# Reshaping a nanobody against NblA

Our starting design was a 124-residue nanobody, modelled with all three binding loops (CDRs) and part of its framework against a mostly helical surface of NblA, the cyanobacterial phycobilisome degradation protein.

Target: MKPSQVIFPKFPVKQIAKRIIHMRQITRIDQQLFMSALLAKASLSLEEQTLVQEIYDGLNRGLIRVVE

Starting design: QVQLQESGGGLVQAGGSLRLSCAASGRTDSIIVQGWFRQAPGKEREFVAAIFWSGGLSYDADSVKGRFAISRDNAKNTVYLQMNSLKPEDTAVYYCAAVRLRRVGGYPDMNRYWGQGTQVTVSS

Co-folded model of the target and the binder:
């Protein structure tokens, strides 16, 4: 077992993503956590993947603002 | 299927610069994020920098902040990592990674792809 082999955010990606969608805003800290999770996490649940798609679509359509 | 090809690695003296390229081919139309990781001998692979497809949002790891810059050329489906003020500690194999996300039959379909890596060696 190599417990320190994988680095994941302490918060579930789900809660961070829901906040971004609700607030229609993504902060620099949110971006760090989000990009890390997408690139490093071995798999995401169906719900998590759906939320990621909503954030991506929102950014592309200008519905989610970049702040800070 | 997405294929990633890194290039631009090599040997450079401390204080020098290199520019890495990661060309994506295949089903690239739904790549949502692309980035760089590195792995030094005996160490875990660590995050370096990433860029979102939409809006060009980017993030750099603290260890390279101010020295490395990530950018993207959408027309060439290529992401670049400009590495300046290089230090011996930056010596590693640099890997490109990408995440593809699309809907298939009403369900999200997410995949992650890695390149083969390119060696960067910084001599003191």
């Amino acid at each position: 077992m190599k417990p320190s082999q994988v680095i994941f955010p302490k918060f579930p990606v789900k809660q961070i993503a829901k906040r971004i969608i609700h607030m229609r805003q993504i902060t620099r800290i949110d971006q760090q956590l989000f990009m890390s999770a997408l690139l490093a996490k071995a798999s995401l649940s169906l719900e998590e993947q759906t939320l990621v798609q909503e954030i991506y679509d929102g950014l592309n359509r200008g519905l989610i603002r970049v702040v800070e | 299927q997405v294929q990633l090809q890194e290039s631009g690695g090599g040997l450079v003296q401390a204080g020098g610069s290199l520019r890495l390229s990661c060309a994506a081919s295949g089903r690239t139309d739904s790549i949502i994020v692309q980035g760089w990781f590195r792995q030094a001998p005996g160490k875990e692979r660590e995050f370096v920098a990433a860029i979102f497809w939409s809006g060009g949002l980017s993030y750099d790891a603290d260890s390279v902040k101010g020295r490395f810059a990530i950018s993207r050329d959408n027309a060439k489906n290529t992401v670049y990592l400009q590495m300046n003020s290089l230090k011996p500690e930056d010596t590693a194999v640099y890997y490109c990674a990408a995440v593809r996300l699309r809907r298939v039959g009403g369900y999200p379909d997410m995949n992650r792809y890695w390149g083969q890596g390119t060696q960067v060696t910084v001599s003191s």

Numbering is sequential along each chain, rather than by antibody convention. Every structure and binding effect here was computed and would need confirming by experiment.

In the middle of the interface, the binder's V33, F37, A50, F52 and V99 covered a hydrophobic patch formed by target F34, M35, L38 and L39. CDR2 also reached target Q32, Y56 and N60, while CDR3 lay along the target from L38 to Q53. Each step mutated the best design so far.

## Step 1: Q34S

The thing to know about Q34S is that it left predicted binding about the same. This CDR1 glutamine had no stable contact with the target, and serine only grazed target L39, so there seemed little to gain or lose. The starting design stayed.

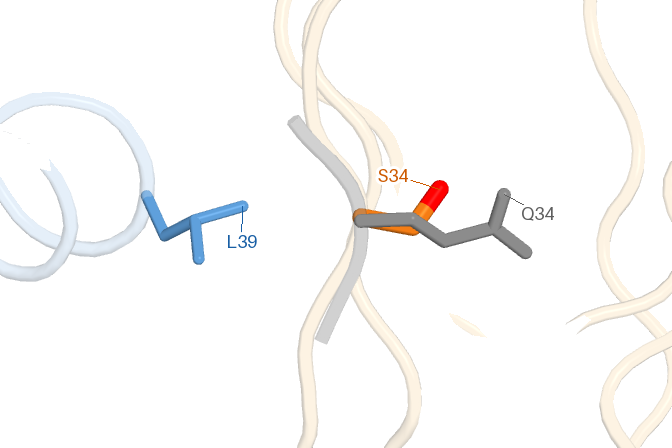
Q34S beside target L39, with the old side chain gray, the new one orange and target residues blue. Throughout, dashed lines are the polar contacts of just the one model drawn; the text counts only contacts that most of the models share.

## Step 2: S58T and R112S

With S58T and R112S, predicted binding deteriorated, and both were dropped. In CDR3, R112 had hydrogen-bonded to the backbone of target L39, A40 and K41, a reach serine lacks. In CDR2, S58 had only brushed target Q31 and M35. The variant could not be placed reliably, and the two effects could not be separated.

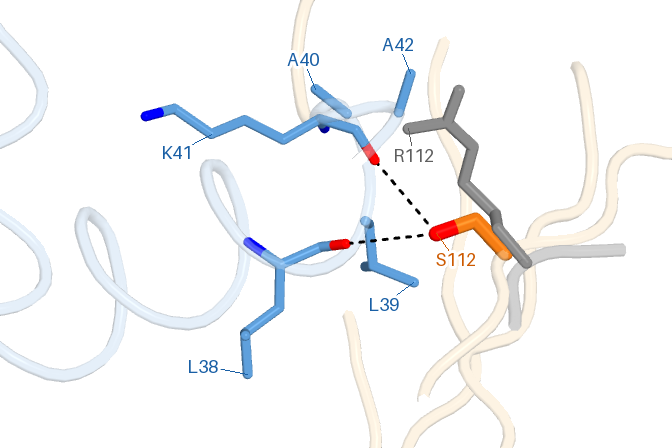
R112S with target L38, L39, A40, K41 and A42.

## Step 3: I32Q

As a result of I32Q, computed affinity decreased, so isoleucine stayed. This CDR1 residue had rested against target Y56. No trustworthy arrangement emerged for the mutant, but a polar amide was plausibly a poorer partner for that aromatic ring.

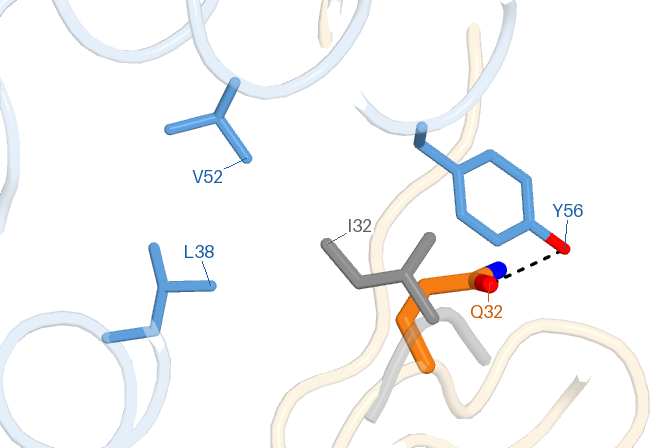
I32Q with target L38, V52 and Y56.

## Step 4: W53Y and R112M

The mutant carrying W53Y and R112M was classed as lower in predicted affinity and set aside. W53, in CDR2, had leaned on target Y56. Methionine kept much of R112's length, but its side chain cannot donate hydrogen bonds to the target backbone. That was one possible cause, although the mutant's placement was uncertain.

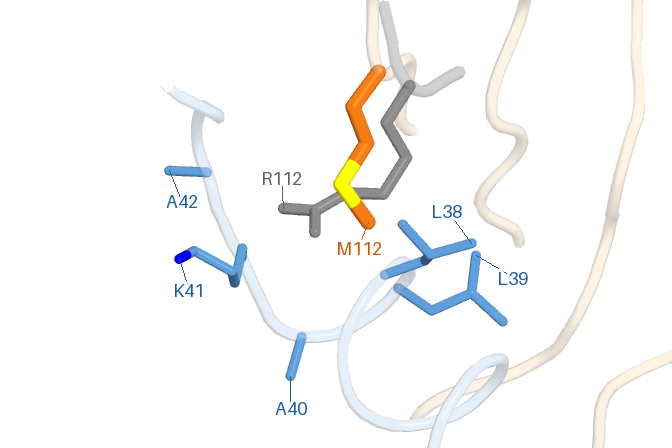
R112M beside the target stretch from L38 to A42.

## Step 5: V99A and R103I

Given V99A and R103I, both in CDR3, the variant was expected to surpass the starting design in binding, and it became the best design so far. Alanine only skimmed target L38 and L39, where valine had nestled. Isoleucine still lay against target Q53, without arginine's hydrogen bond.

Elsewhere, binder F52 and S54 gained contact with target Y56, including a backbone hydrogen bond for S54. Binder M110 lost target V52, and R112 lost its bond to target L39. Perhaps the nanobody settled differently, but neither mutation could take the credit alone.

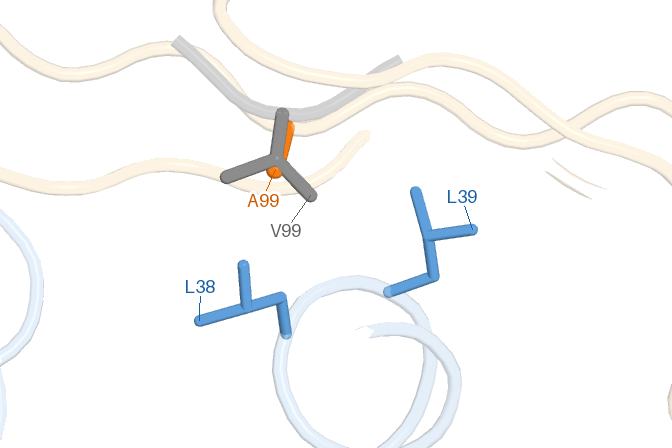
V99A with target L38 and L39.

## Step 6: Y59L and I103D

Following Y59L and I103D, the target was predicted to be bound far worse, and neither was kept. In CDR2, leucine gave up tyrosine's hydrogen bond to target Q32 and its contact with R28, though it reached M35. In CDR3, aspartate lost the packing against target Q53. A new salt bridge between binder D60 and target R28 apparently could not compensate.

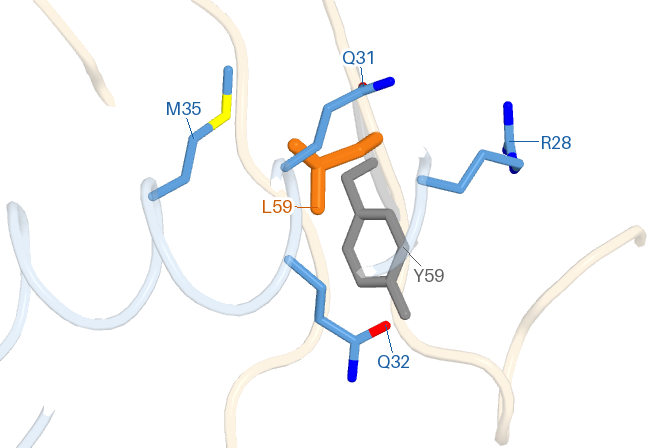
Y59L with target R28, Q31, Q32 and M35.

## Step 7: S54D and Y107L

The point about S54D and Y107L is that together they weakened the modelled interaction, so both were discarded. In CDR2, aspartate stayed against target Y56 but lost serine's hydrogen bond to N60 and the backbone bond with Y56. In CDR3, leucine met target L46, as tyrosine had. The lost bonds made S54D the likelier cause, without proving it.

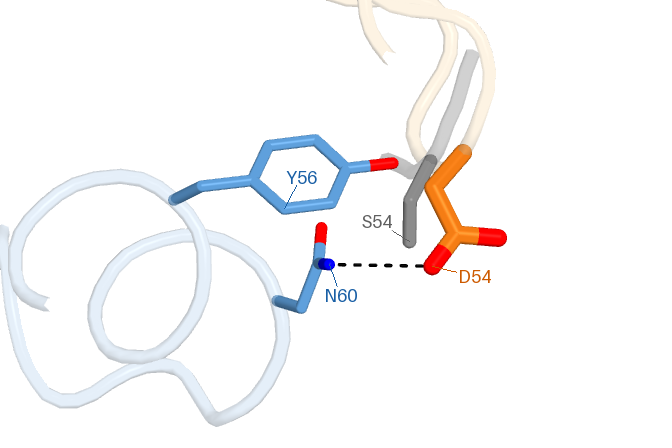
S54D with target Y56 and N60.

## Step 8: V33F and L57S

With V33F and L57S, predicted binding deteriorated sharply against the best design so far, which stood. No dependable complex emerged. In CDR1, phenylalanine may have crowded target L38 and L39, where valine had fitted. In CDR2, serine may have been too small to replace leucine against target Q31 and V66.

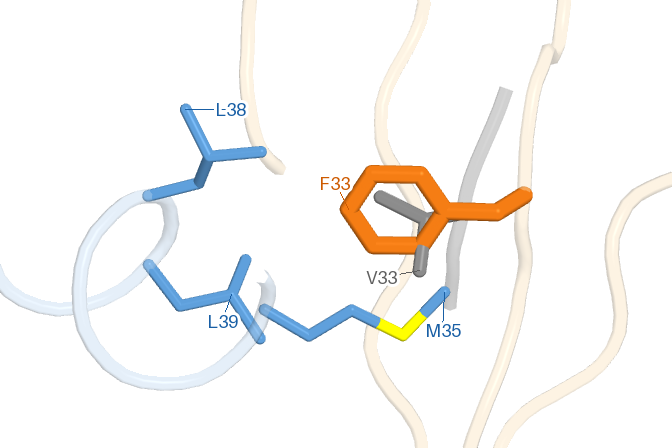
V33F with target M35, L38 and L39.

## Step 9: W53Y

After W53Y alone, computed affinity roughly held, and tryptophan was retained. By now, either ring at this CDR2 position made only glancing contact with target Y56. That pointed toward R112M as the trouble in step 4, although the surrounding design had since changed.

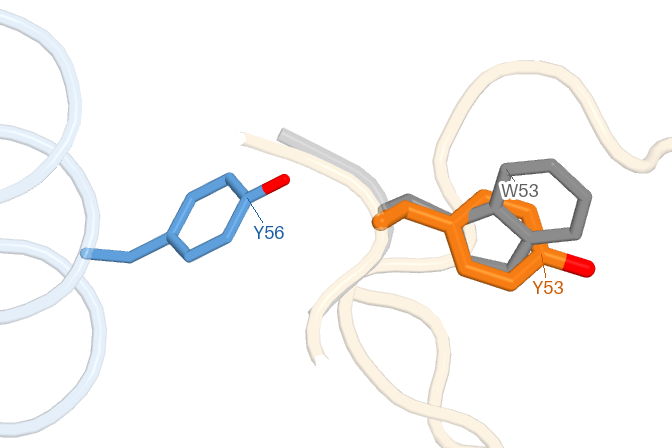
W53Y beside target Y56.

## Step 10: M110I

The M110I mutant was classed as higher in predicted affinity and carried forward. At this CDR3 position, isoleucine preserved methionine's contacts with target L38, L44 and Q49, including the backbone hydrogen bond to Q49, and added V52. Binder A99 also closed onto target L38, and binder L57 onto target L59. The stiffer, branched side chain probably fitted this hydrophobic hollow more closely.

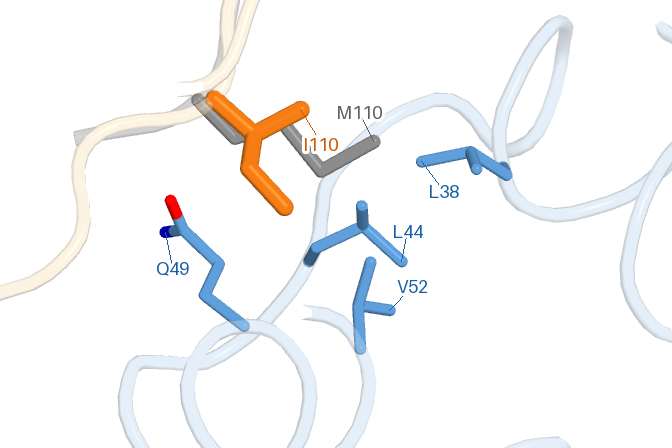
M110I with target L38, L44, Q49 and V52.

## Step 11: S58T

Given S58T alone, the variant was expected to fall far short of the best design so far in binding, and serine stayed. Both side chains at this CDR2 position merely brushed target Q31, so the contacts did not explain the loss. The result did mean that step 2 could not simply be blamed on R112S.

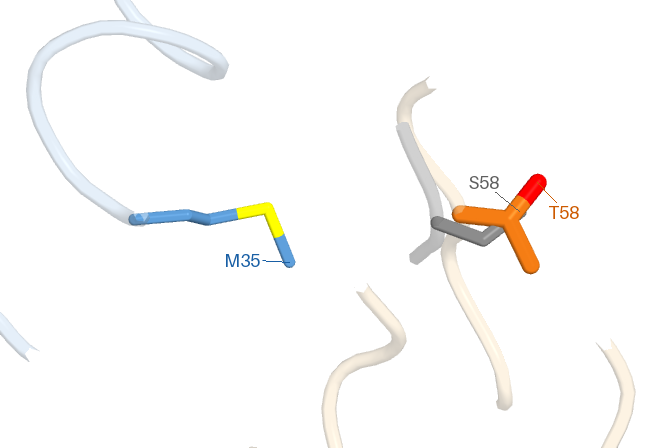
S58T with target M35.

## Step 12: F52M and I110L

Following F52M and I110L, the target was predicted to be held much more weakly, and the pair was rejected. In CDR2, methionine reached the same target residues as phenylalanine, namely F34, M35, Y56 and L59, but without a rigid aromatic face. In CDR3, leucine lost target V52. Backbone hydrogen bonds involving binder S54, D60 and R112 also disappeared, so either change of shape may have disturbed the wider fit.

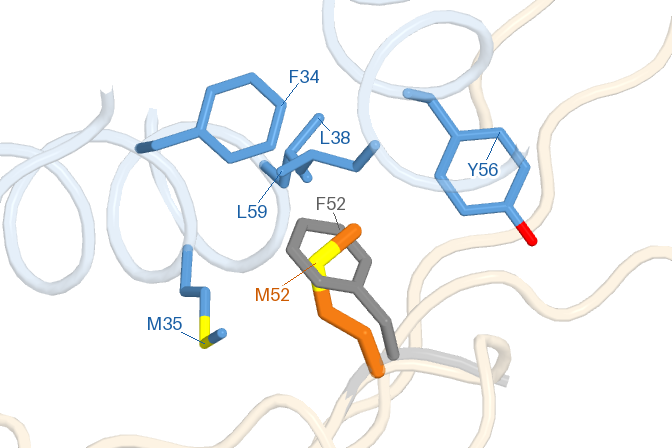
F52M with target F34, M35, L38, Y56 and L59.

## Step 13: V33L

What matters about V33L is that it strengthened the modelled interaction, and it joined the best design so far. In CDR1, leucine kept valine's contacts with target L38 and L39 and extended to M35, which binder Y59 now touched too. An extra carbon seemed to fill available space. Phenylalanine in step 8 may have overshot, though L57S clouded that comparison.

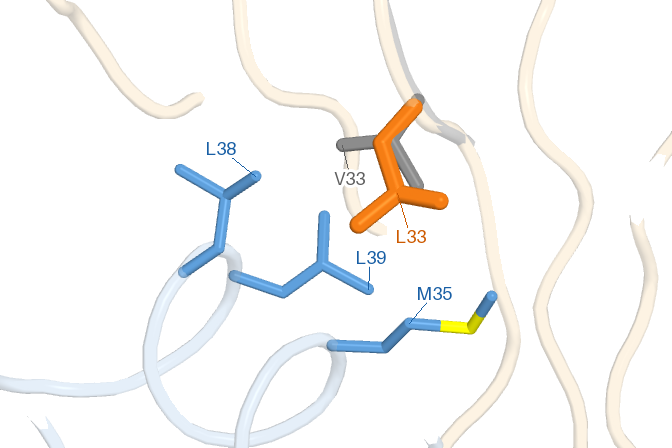
V33L with target M35, L38 and L39.

## Step 14: S54D and D109G

As a result of S54D and D109G, computed affinity fell steeply, and both were abandoned. The variant had no clear placement. In CDR2, S54 had hydrogen-bonded to target N60, while in CDR3, D109 had scarcely met target Q49. Aspartate lacks serine's hydroxyl donor, and glycine may have loosened its loop. S54D had again accompanied a loss, again with a partner.

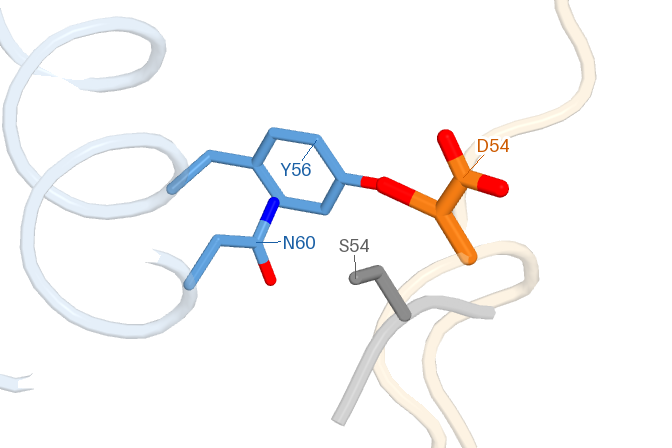
S54D beside target Y56 and N60.

## Step 15: I32M and G35S

The CDR1 mutant with I32M and G35S was classed as far lower in predicted affinity and was not kept. With no reliable structure, explanations were tentative. Flexible methionine may have sat less well on target Y56 than isoleucine, and serine added a side chain where glycine had just reached target L39.

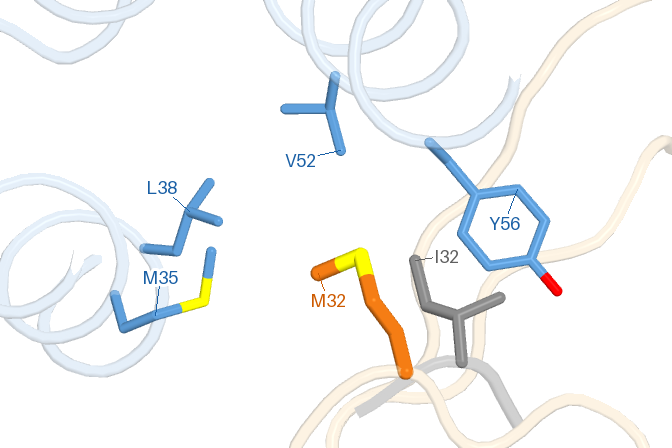
I32M with target M35, L38, V52 and Y56.

## Step 16: A50V and F52L

Given A50V and F52L, both in CDR2, the variant was expected to bind far less well than the best design so far, and it was dropped. Valine touched target M35, as alanine had. Leucine kept target M35 and Y56 but lost F34 and L59. As in step 12, removing the ring was a plausible cause, though added bulk at position 50 could have contributed.

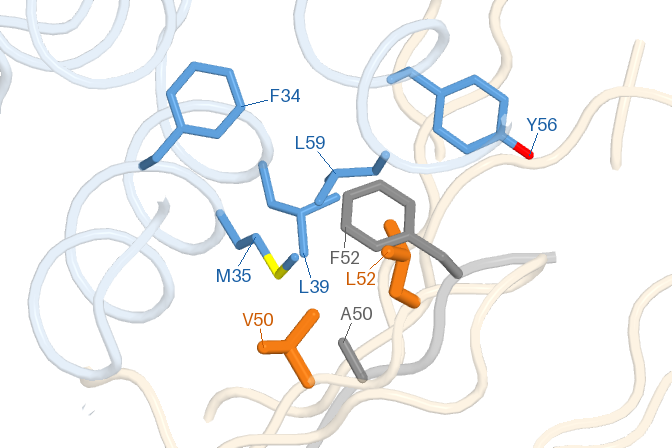
F52L and A50V with target F34, M35, L39, Y56 and L59.

## The design with V33L, V99A, R103I and M110I

The best design overall came from step 13. It was predicted to bind far better than the start, with a confidently modelled interface.

Final design: QVQLQESGGGLVQAGGSLRLSCAASGRTDSIILQGWFRQAPGKEREFVAAIFWSGGLSYDADSVKGRFAISRDNAKNTVYLQMNSLKPEDTAVYYCAAARLRIVGGYPDINRYWGQGTQVTVSS

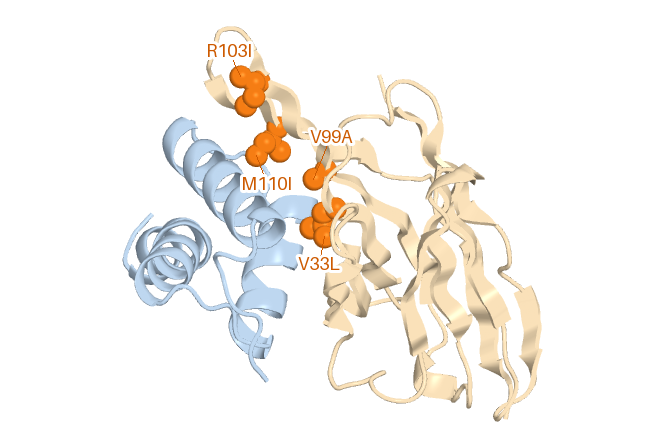
The whole final complex, with the target pale blue, the binder pale orange and side chains that differ from the start as orange spheres.

So what did NblA want from a binder? The predictions favored closely fitted hydrophobic side chains: leucine at binder position 33 over target M35, L38 and L39, and isoleucine at 110 among target L38, L44 and V52. They also favored isoleucine at 32 against target Y56, and alanine at 99 paired with isoleucine at 103.

On evidence from paired mutations only, they favored keeping the binder's aromatic F52, hydrophobic L57 and small G35 and A50. The same held for the hydrogen bonds from binder S54 to target N60, Y59 to target Q32, and R112 to the target backbone around K41.

The clearest things to avoid in the binder were glutamine at 32 and threonine at 58, with aspartate at 54 or 103 also suspect. Q34S and W53Y made little predicted difference, but position 58 showed that light contact did not guarantee freedom to mutate.